# Designing a minibinder against a TonB family protein

The target is a TonB family protein from Gammaproteobacteria, possibly a single domain of it, and the binder has 69 residues.

Target sequence: MIEFLLAANLVTYLNNPKYEVESCSVTPFELVTVTDPMWPTDTFELEGEVNLRAYVDSAGTVISSDIVTSTPLRIFDRAAKRALAKWKFNKSEANERCFNVKFKFELSD

Starting binder: MSEEERRFRAEIRALARRAEETGDYAEPLRLADAALRRYFRETGQTQPLFAYRRRPDGSLLTDEEYAAQ

Predicted starting complex, target first:
């Protein structure tokens, strides 16, 4: 019970500090598979952040996502969406769940 | 911030300035990609990978592999 409430009420950091995940409706969840985004080519940008809204089916599959905000614009968007498309959440009776997902693109160190 | 990161950031900023000043983006962007790849290698970072459909060891990652795994 407490684990579910903490997951629902806290931004969960699975790997420091690349990902933040929060349920849209304050419901418990678990991440089963998390894939790191690939770094985009053809840019001088060295850091960024992409906030997405993910929609997840009952099997835990990410079925679609929308870019909510990104900084800088467009540079990291595709990398974030591609990585998120490979994620798996826990199975659920709900046919569609919503999650806010933040990817941080940072140089490690 | 490490010394390696500081130098790397300065290198990228210089390339960006050169591109803006000359209007030629191709060579500075190519050099920026090479510099980023070098930085990850020298600092031991395995993630993130470039979006060239390649792993850090240079092997080719297919669209299916990226999407599936």
């Amino acid at each position: 019970m407490i684990e579910f409430l903490l997951a629902a009420n806290l931004v969960t950091y699975l790997n420091n500090p690349k990902y933040e995940v929060e349920s849209c409706s304050v419901t418990p969840f678990e991440l089963v598979t998390v894939t790191d985004p690939m770094w985009p080519t053809d840019t001088f940008e060295l850091e960024g952040e992409v906030n997405l809204r993910a929609y997840v089916d009952s099997a835990g599959t990410v079925i679609s996502s929308d870019i909510v905000t990104s900084t800088p614009l467009r540079i990291f968007d595709r990398a974030a969406k591609r990585a998120l498309a490979k994620w798996k959440f826990n199975k659920s009776e709900a046919n569609e769940r919503c999650f806010n997902v933040k990817f941080k693109f940072e140089l490690s160190d | 911030m490490s010394e390696e990161e500081r130098r790397f950031r300065a290198e990228i900023r210089a390339l960006a300035r050169r591109a803006e000043e000359t209007g030629d983006y191709a060579e500075p962007l190519r050099l920026a990609d090479a510099a980023l790849r070098r930085y990850f290698r020298e600092t031991g970072q395995t993630q993130p990978l470039f979006a060239y459909r390649r792993r850090p060891d240079g092997s080719l990652l297919t669209d299916e592999e990226y999407a599936a795994q």

The site includes the target's W39–T41 strand, the following loop with F44 and L46, and L107 near its C-terminus. All structures and outcomes here are a model's predictions, plausible but untested by experiment. Each step makes substitutions in the reference, the best binder so far. Residues belong to the binder unless marked as the target's.

## The helices facing target W39 and F44

What does L29->W/F40->Y do? Both sit in the second helix, L29 against target D42, T43 and F44, and F40 against target W39 and L107. The predicted effect is strongly negative, and no reliable pose emerges. Tryptophan may be too bulky, or tyrosine's hydroxyl may suit a nonpolar contact poorly.

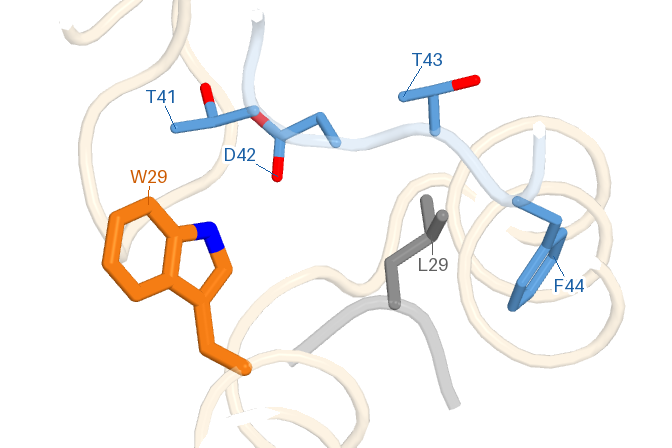
L29->W overlaid on the reference pose near target T41–F44, with the old side chain gray, the new one orange and target residues blue. Dashes in these pictures mark polar contacts in a single prediction; the text follows the consensus of the predictions, so the two can differ.

How does S2->V/F40->T fare? S2, near the N-terminus, has no consistent partner, while F40 lies against target W39 and L107. This variant is predicted to bind far more weakly, with no dependable placement. Losing the aromatic ring is the likelier cause, since threonine covers much less surface.

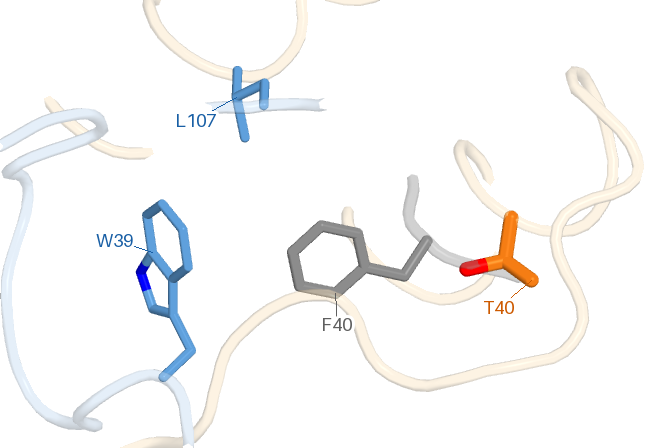
F40->T overlaid on the reference pose near target W39 and L107.

What about A19->I/D33->T? A19 in the first helix touches target F44. D33 in the second rests on target T41 and hydrogen-bonds to the backbone of target D42, despite their like charges. The pair underperforms badly in silico, leaving the pose uncertain. Both new side chains branch close to the backbone and may crowd this stretch.

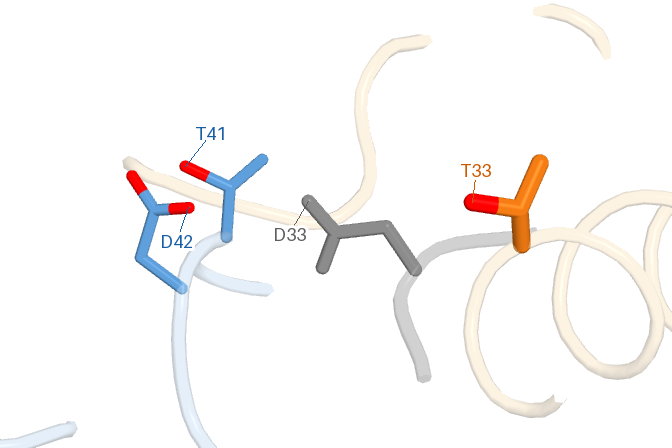
D33->T overlaid on the reference pose near target T41 and D42.

What follows from L29->R/P48->T? L29 lies along target D42–F44, and the loop residue P48 rests on target W39. Predicted binding is essentially unchanged, so the starting design remains the reference. In a shifted pose, flexible R29 still reaches target D42 and F44. T48 and F50 form backbone hydrogen bonds with the target strand, while Q45 loses its packing on target S108, so gains and losses may cancel.

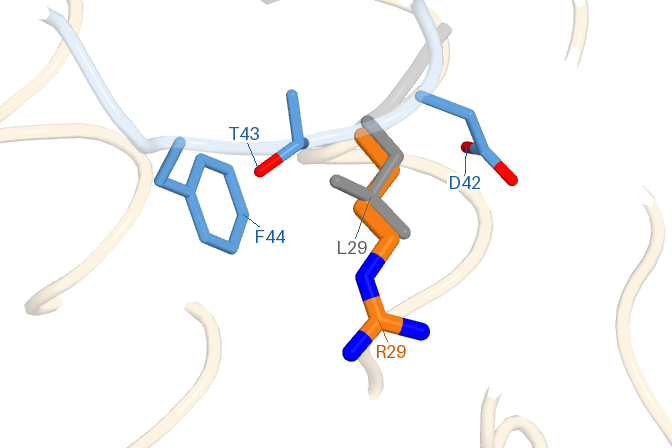
L29->R beside target D42, T43 and F44.

How does L36->A/P48->D compare? L36 in the second helix and P48 both press on target W39. The predicted effect is sharply negative, with no trustworthy pose. Shortening one side chain and charging the other probably strips nonpolar cover from the tryptophan.

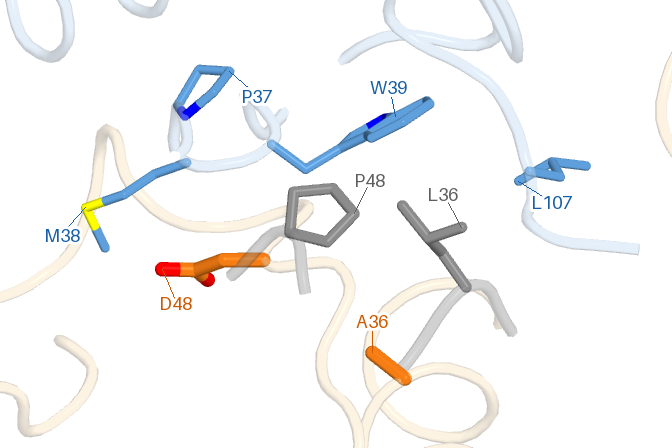
L36->A/P48->D overlaid on the reference pose near target P37–W39 and L107.

And A16->K/A32->I? These alanines, one in each of the first two helices, both touch target F44. Much weaker binding is predicted, and the binder finds no convincing position. Larger side chains plausibly fill the space that the target's ring needs.

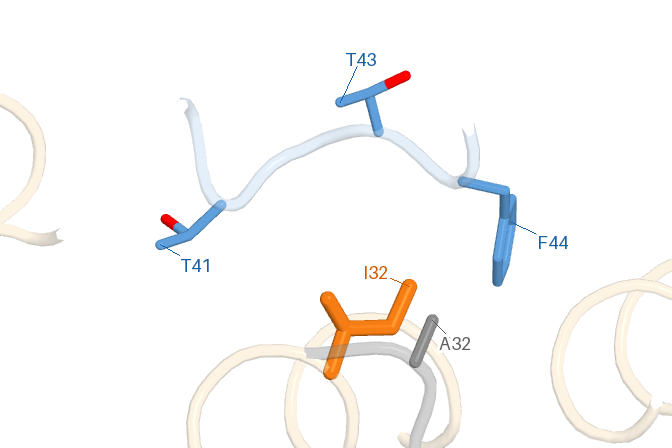
A32->I beside target T41, T43 and F44.

## The strand and neighboring positions

What happens with A16->G/A34->E/F50->E? A16 touches target F44, A34 in the second helix has no regular partner, and F50 on the binder's strand only grazes target M38 and T41. The variant outperforms the reference in silico and replaces it. The pose moves, G16 and E50 make only light contact, E34 still has no partner, and D63 gains a salt bridge to target R78. Glutamate near that arginine may help electrostatically, though no substitution can be credited alone.

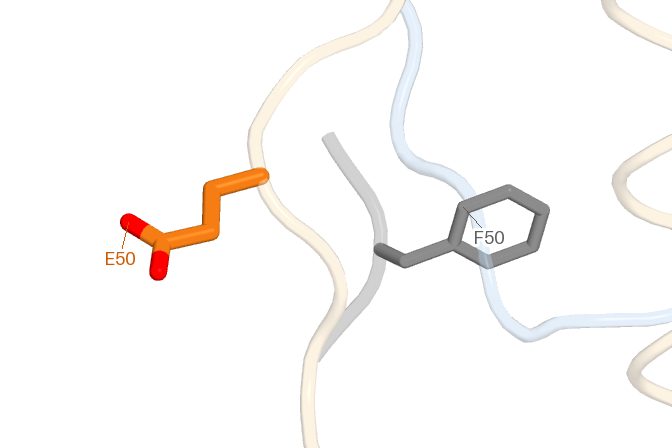
F50->E, with the earlier binder overlaid on the variant's pose and no target residue close enough to draw.

What does Q45->S/L60->R bring? Both are loop positions: Q45 now brushes target N16, L107 and S108, and L60 rests on target R74 and I75. The predicted effect is neutral, and the reference stays. S45 makes only faint contact, R60 has no lasting partner, and the D63 salt bridge to target R78 disappears. The shifted pose may compensate by bringing F40 onto target L107 and R54 onto target V34.

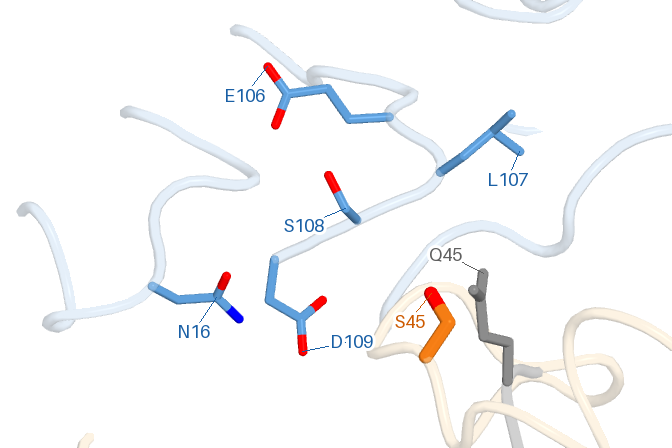
Q45->S beside target N16 and E106–D109.

## Along the second helix

How does P28->L/Y39->F perform? P28 sits against target F44, while Y39 skims target L107 and S108. It underperforms heavily in silico and yields no credible pose. Leucine may crowd target F44 or alter the start of the helix, although the lost tyrosine hydroxyl could also matter.

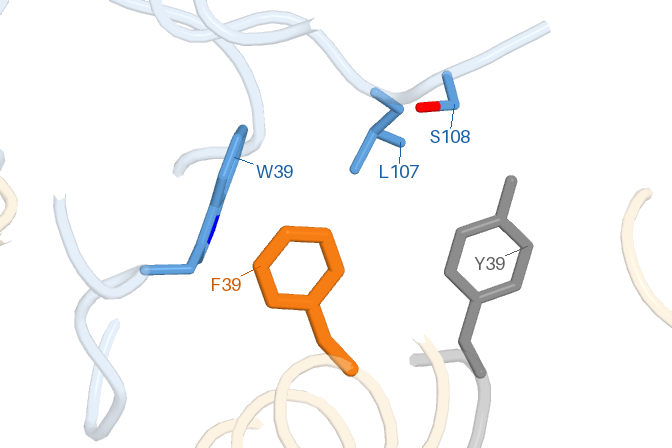
Y39->F overlaid on the reference pose near target W39, L107 and S108.

What comes of P28->F/D33->A? P28 contacts target F44, and D33 lies on target T41. The binder is predicted to bind far more weakly, its placement unresolved. A second enlargement at position 28 again suggests limited room, but alanine also removes a polar group near target D42.

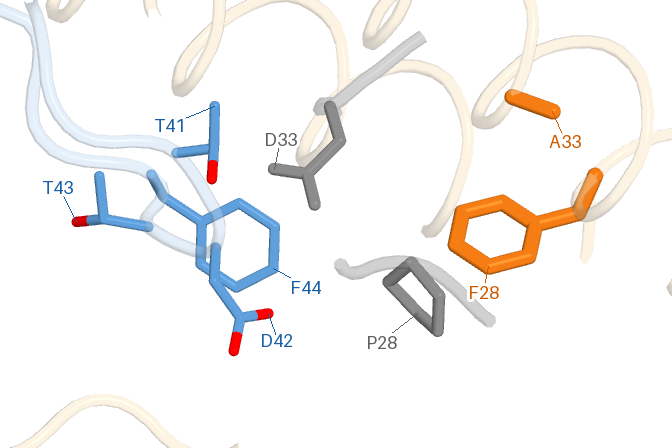
P28->F/D33->A overlaid on the reference pose near target T41–F44.

What about D33->S/R53->P? D33 rests on target T41, and the loop residue R53 barely reaches target D42. Tighter binding is predicted, making this the new reference. S33 hydrogen-bonds to both the backbone and side chain of target D42, P53 remains marginal, and Y52 gains contacts with target D42 and A79. Small, unbranched serine probably suits this spot by donating a hydrogen bond without aspartate's repulsion, though proline may contribute by stiffening the loop.

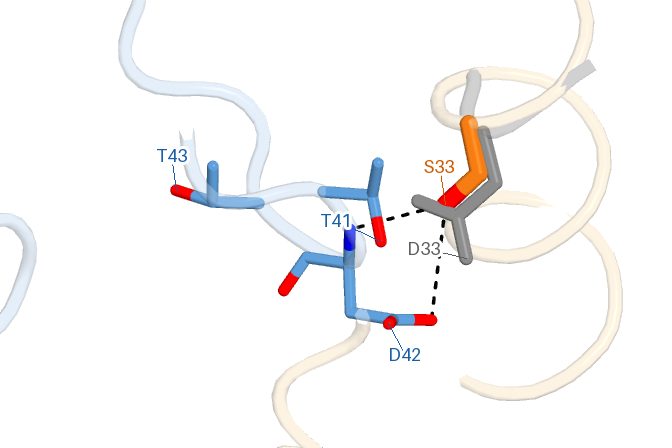
D33->S beside target T41, D42 and T43.

## The N-terminal end and other contacts

How does E5->L/L60->Q turn out? E5 in the first helix lies against target L107, and L60 against target R74. The predicted effect is positive, and both substitutions are carried forward. L5 keeps its contact, while Q60 only brushes its partner. S2 gains target D109 and R13 gains target L46, although Y39, E50 and Y52 each lose a contact. Leucine is plausibly a better neighbor than glutamate for the nonpolar target L107.

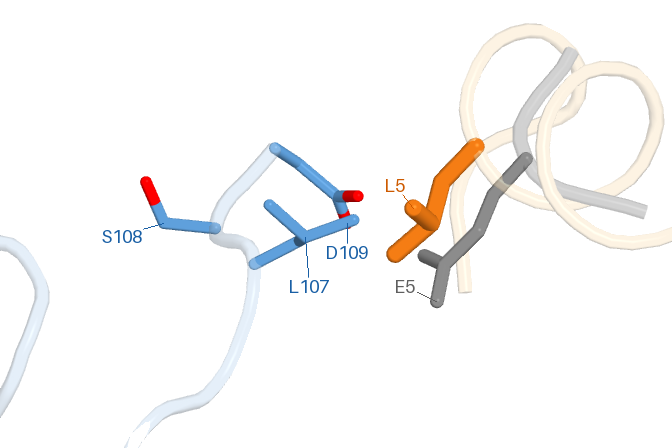
E5->L beside target L107, S108 and D109.

What does S2->Y/R37->H/E50->R do? S2 hydrogen-bonds to target D109, and R37 in the second helix grazes target T41. By now E50 pairs its backbone with target W39 and T41 and forms salt bridges with target R78 and R82. The variant falls far short in silico, with no settled pose. Putting a positive charge beside two arginines is the most evident suspect, and the serine's side-chain bond may be missed too.

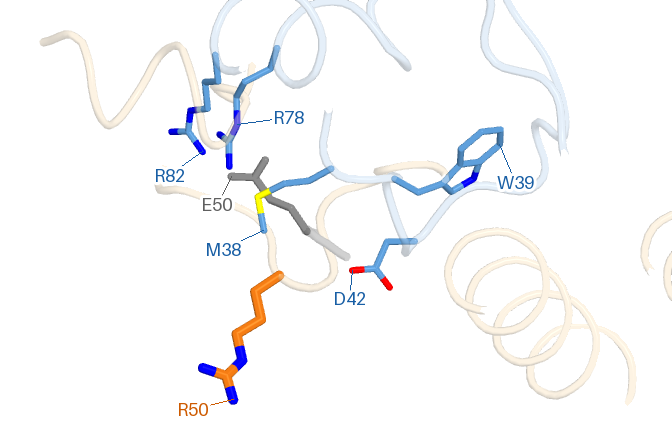
E50->R overlaid on the reference pose near target M38, W39, D42, R78 and R82.

## Around target F44, R74 and I75

What is the effect of L15->F/Q60->I? L15 in the first helix touches target F44, and Q60 lightly meets target R74. The variant is predicted to bind more weakly and is set aside. F15 retains its partner and I60 packs against target R74 and I75, but hydrogen bonds from S2 to target D109 and from Q45 to target S108 vanish. Y66 moves from target R74 to R78. The added bulk may nudge the binder out of these contacts.

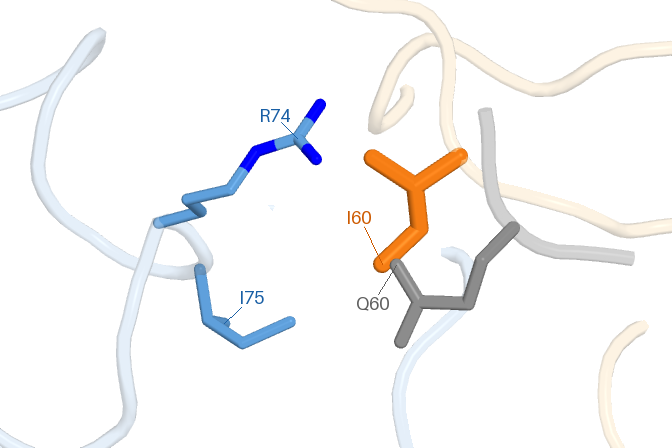
Q60->I beside target R74 and I75.

How does R9->M/Q45->I/Y52->L fare? R9 in the first helix touches target L46 and forms a salt bridge with target E47. Q45 bonds to the backbone of target S108, while Y52, just past the strand, pairs with target T41 and covers target R74 and I75. The predicted effect is strongly negative. M9 keeps only target L46, and the pose shifts, leaving I45 and L52 faintly touching target Y13 and V34, respectively. S33 and P48 lose their hydrogen bonds, suggesting that the removed side chains help hold the binder in register.

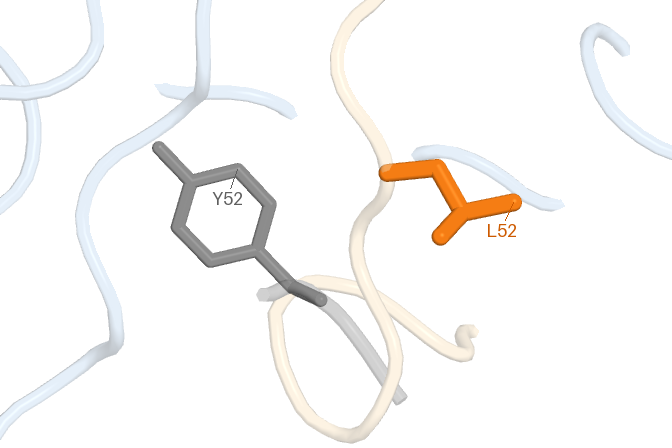
Y52->L, with the reference binder overlaid on the variant's pose and no target residue close enough to draw.

And S33->A/Y52->F/Q60->F? S33 hydrogen-bonds to target D42, Y52 contacts target T41, R74 and I75, and Q60 skims target R74. This combination underperforms by a wide margin in silico. In the displaced pose, A33 merely rests on target T41, F52 grazes target V34, F60 has no steady partner, and Q45 and Q47 lose hydrogen bonds. Removing two hydroxyls may be responsible, but their roles cannot be separated from the change at position 60.

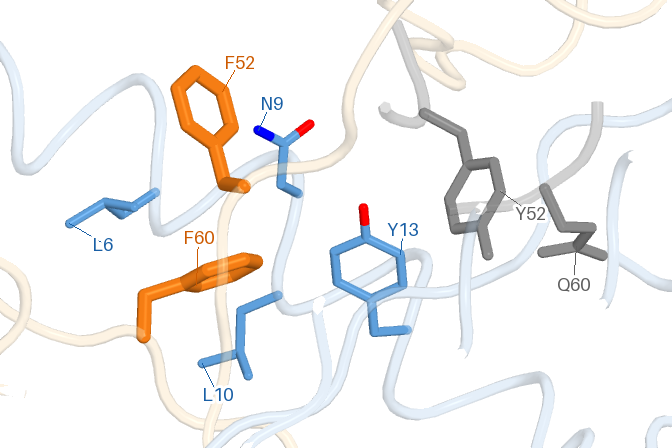
Y52->F/Q60->F, with the reference binder overlaid on the variant's pose, near target L6, N9, L10 and Y13.

## What the target asks of a binder

The best design carries E5->L/A16->G/D33->S/A34->E/F50->E/R53->P/L60->Q. It far outperforms the starting binder in silico, and its interface is modelled with confidence.

Final binder: MSEELRRFRAEIRALGRRAEETGDYAEPLRLASEALRRYFRETGQTQPLEAYPRRPDGSQLTDEEYAAQ

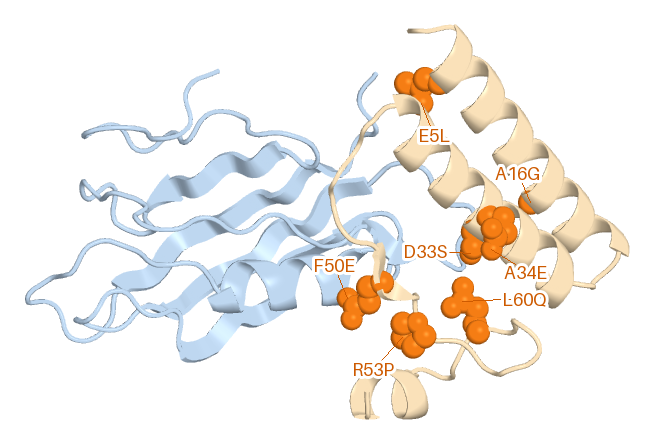
The final complex, with the target pale blue, the binder pale orange and side chains that differ from the start as orange spheres.

The predictions favor a snug, largely nonpolar pocket for target F44, lined by I12, L15, A19, Y25, P28, L29 and A32. They also favor hydrophobic cover for target W39 and L107 from L5, F8, L36 and F40.

Polar contacts appear to set the alignment. The backbone from P48 to Y52 pairs with the target strand, while Y52 lies over target R74 and I75. The favored side chains are serine at 33 for target D42, glutamate at 50 for target R78 and R82, and arginine at 9 for target E47, with S2 and Q45 holding the target's tail.

Because substitutions always come in groups, the cautions are inferences: avoid enlarging positions 16, 19, 28 and 32, shrinking L36, replacing F40 or Y52, or putting a positive charge at 50.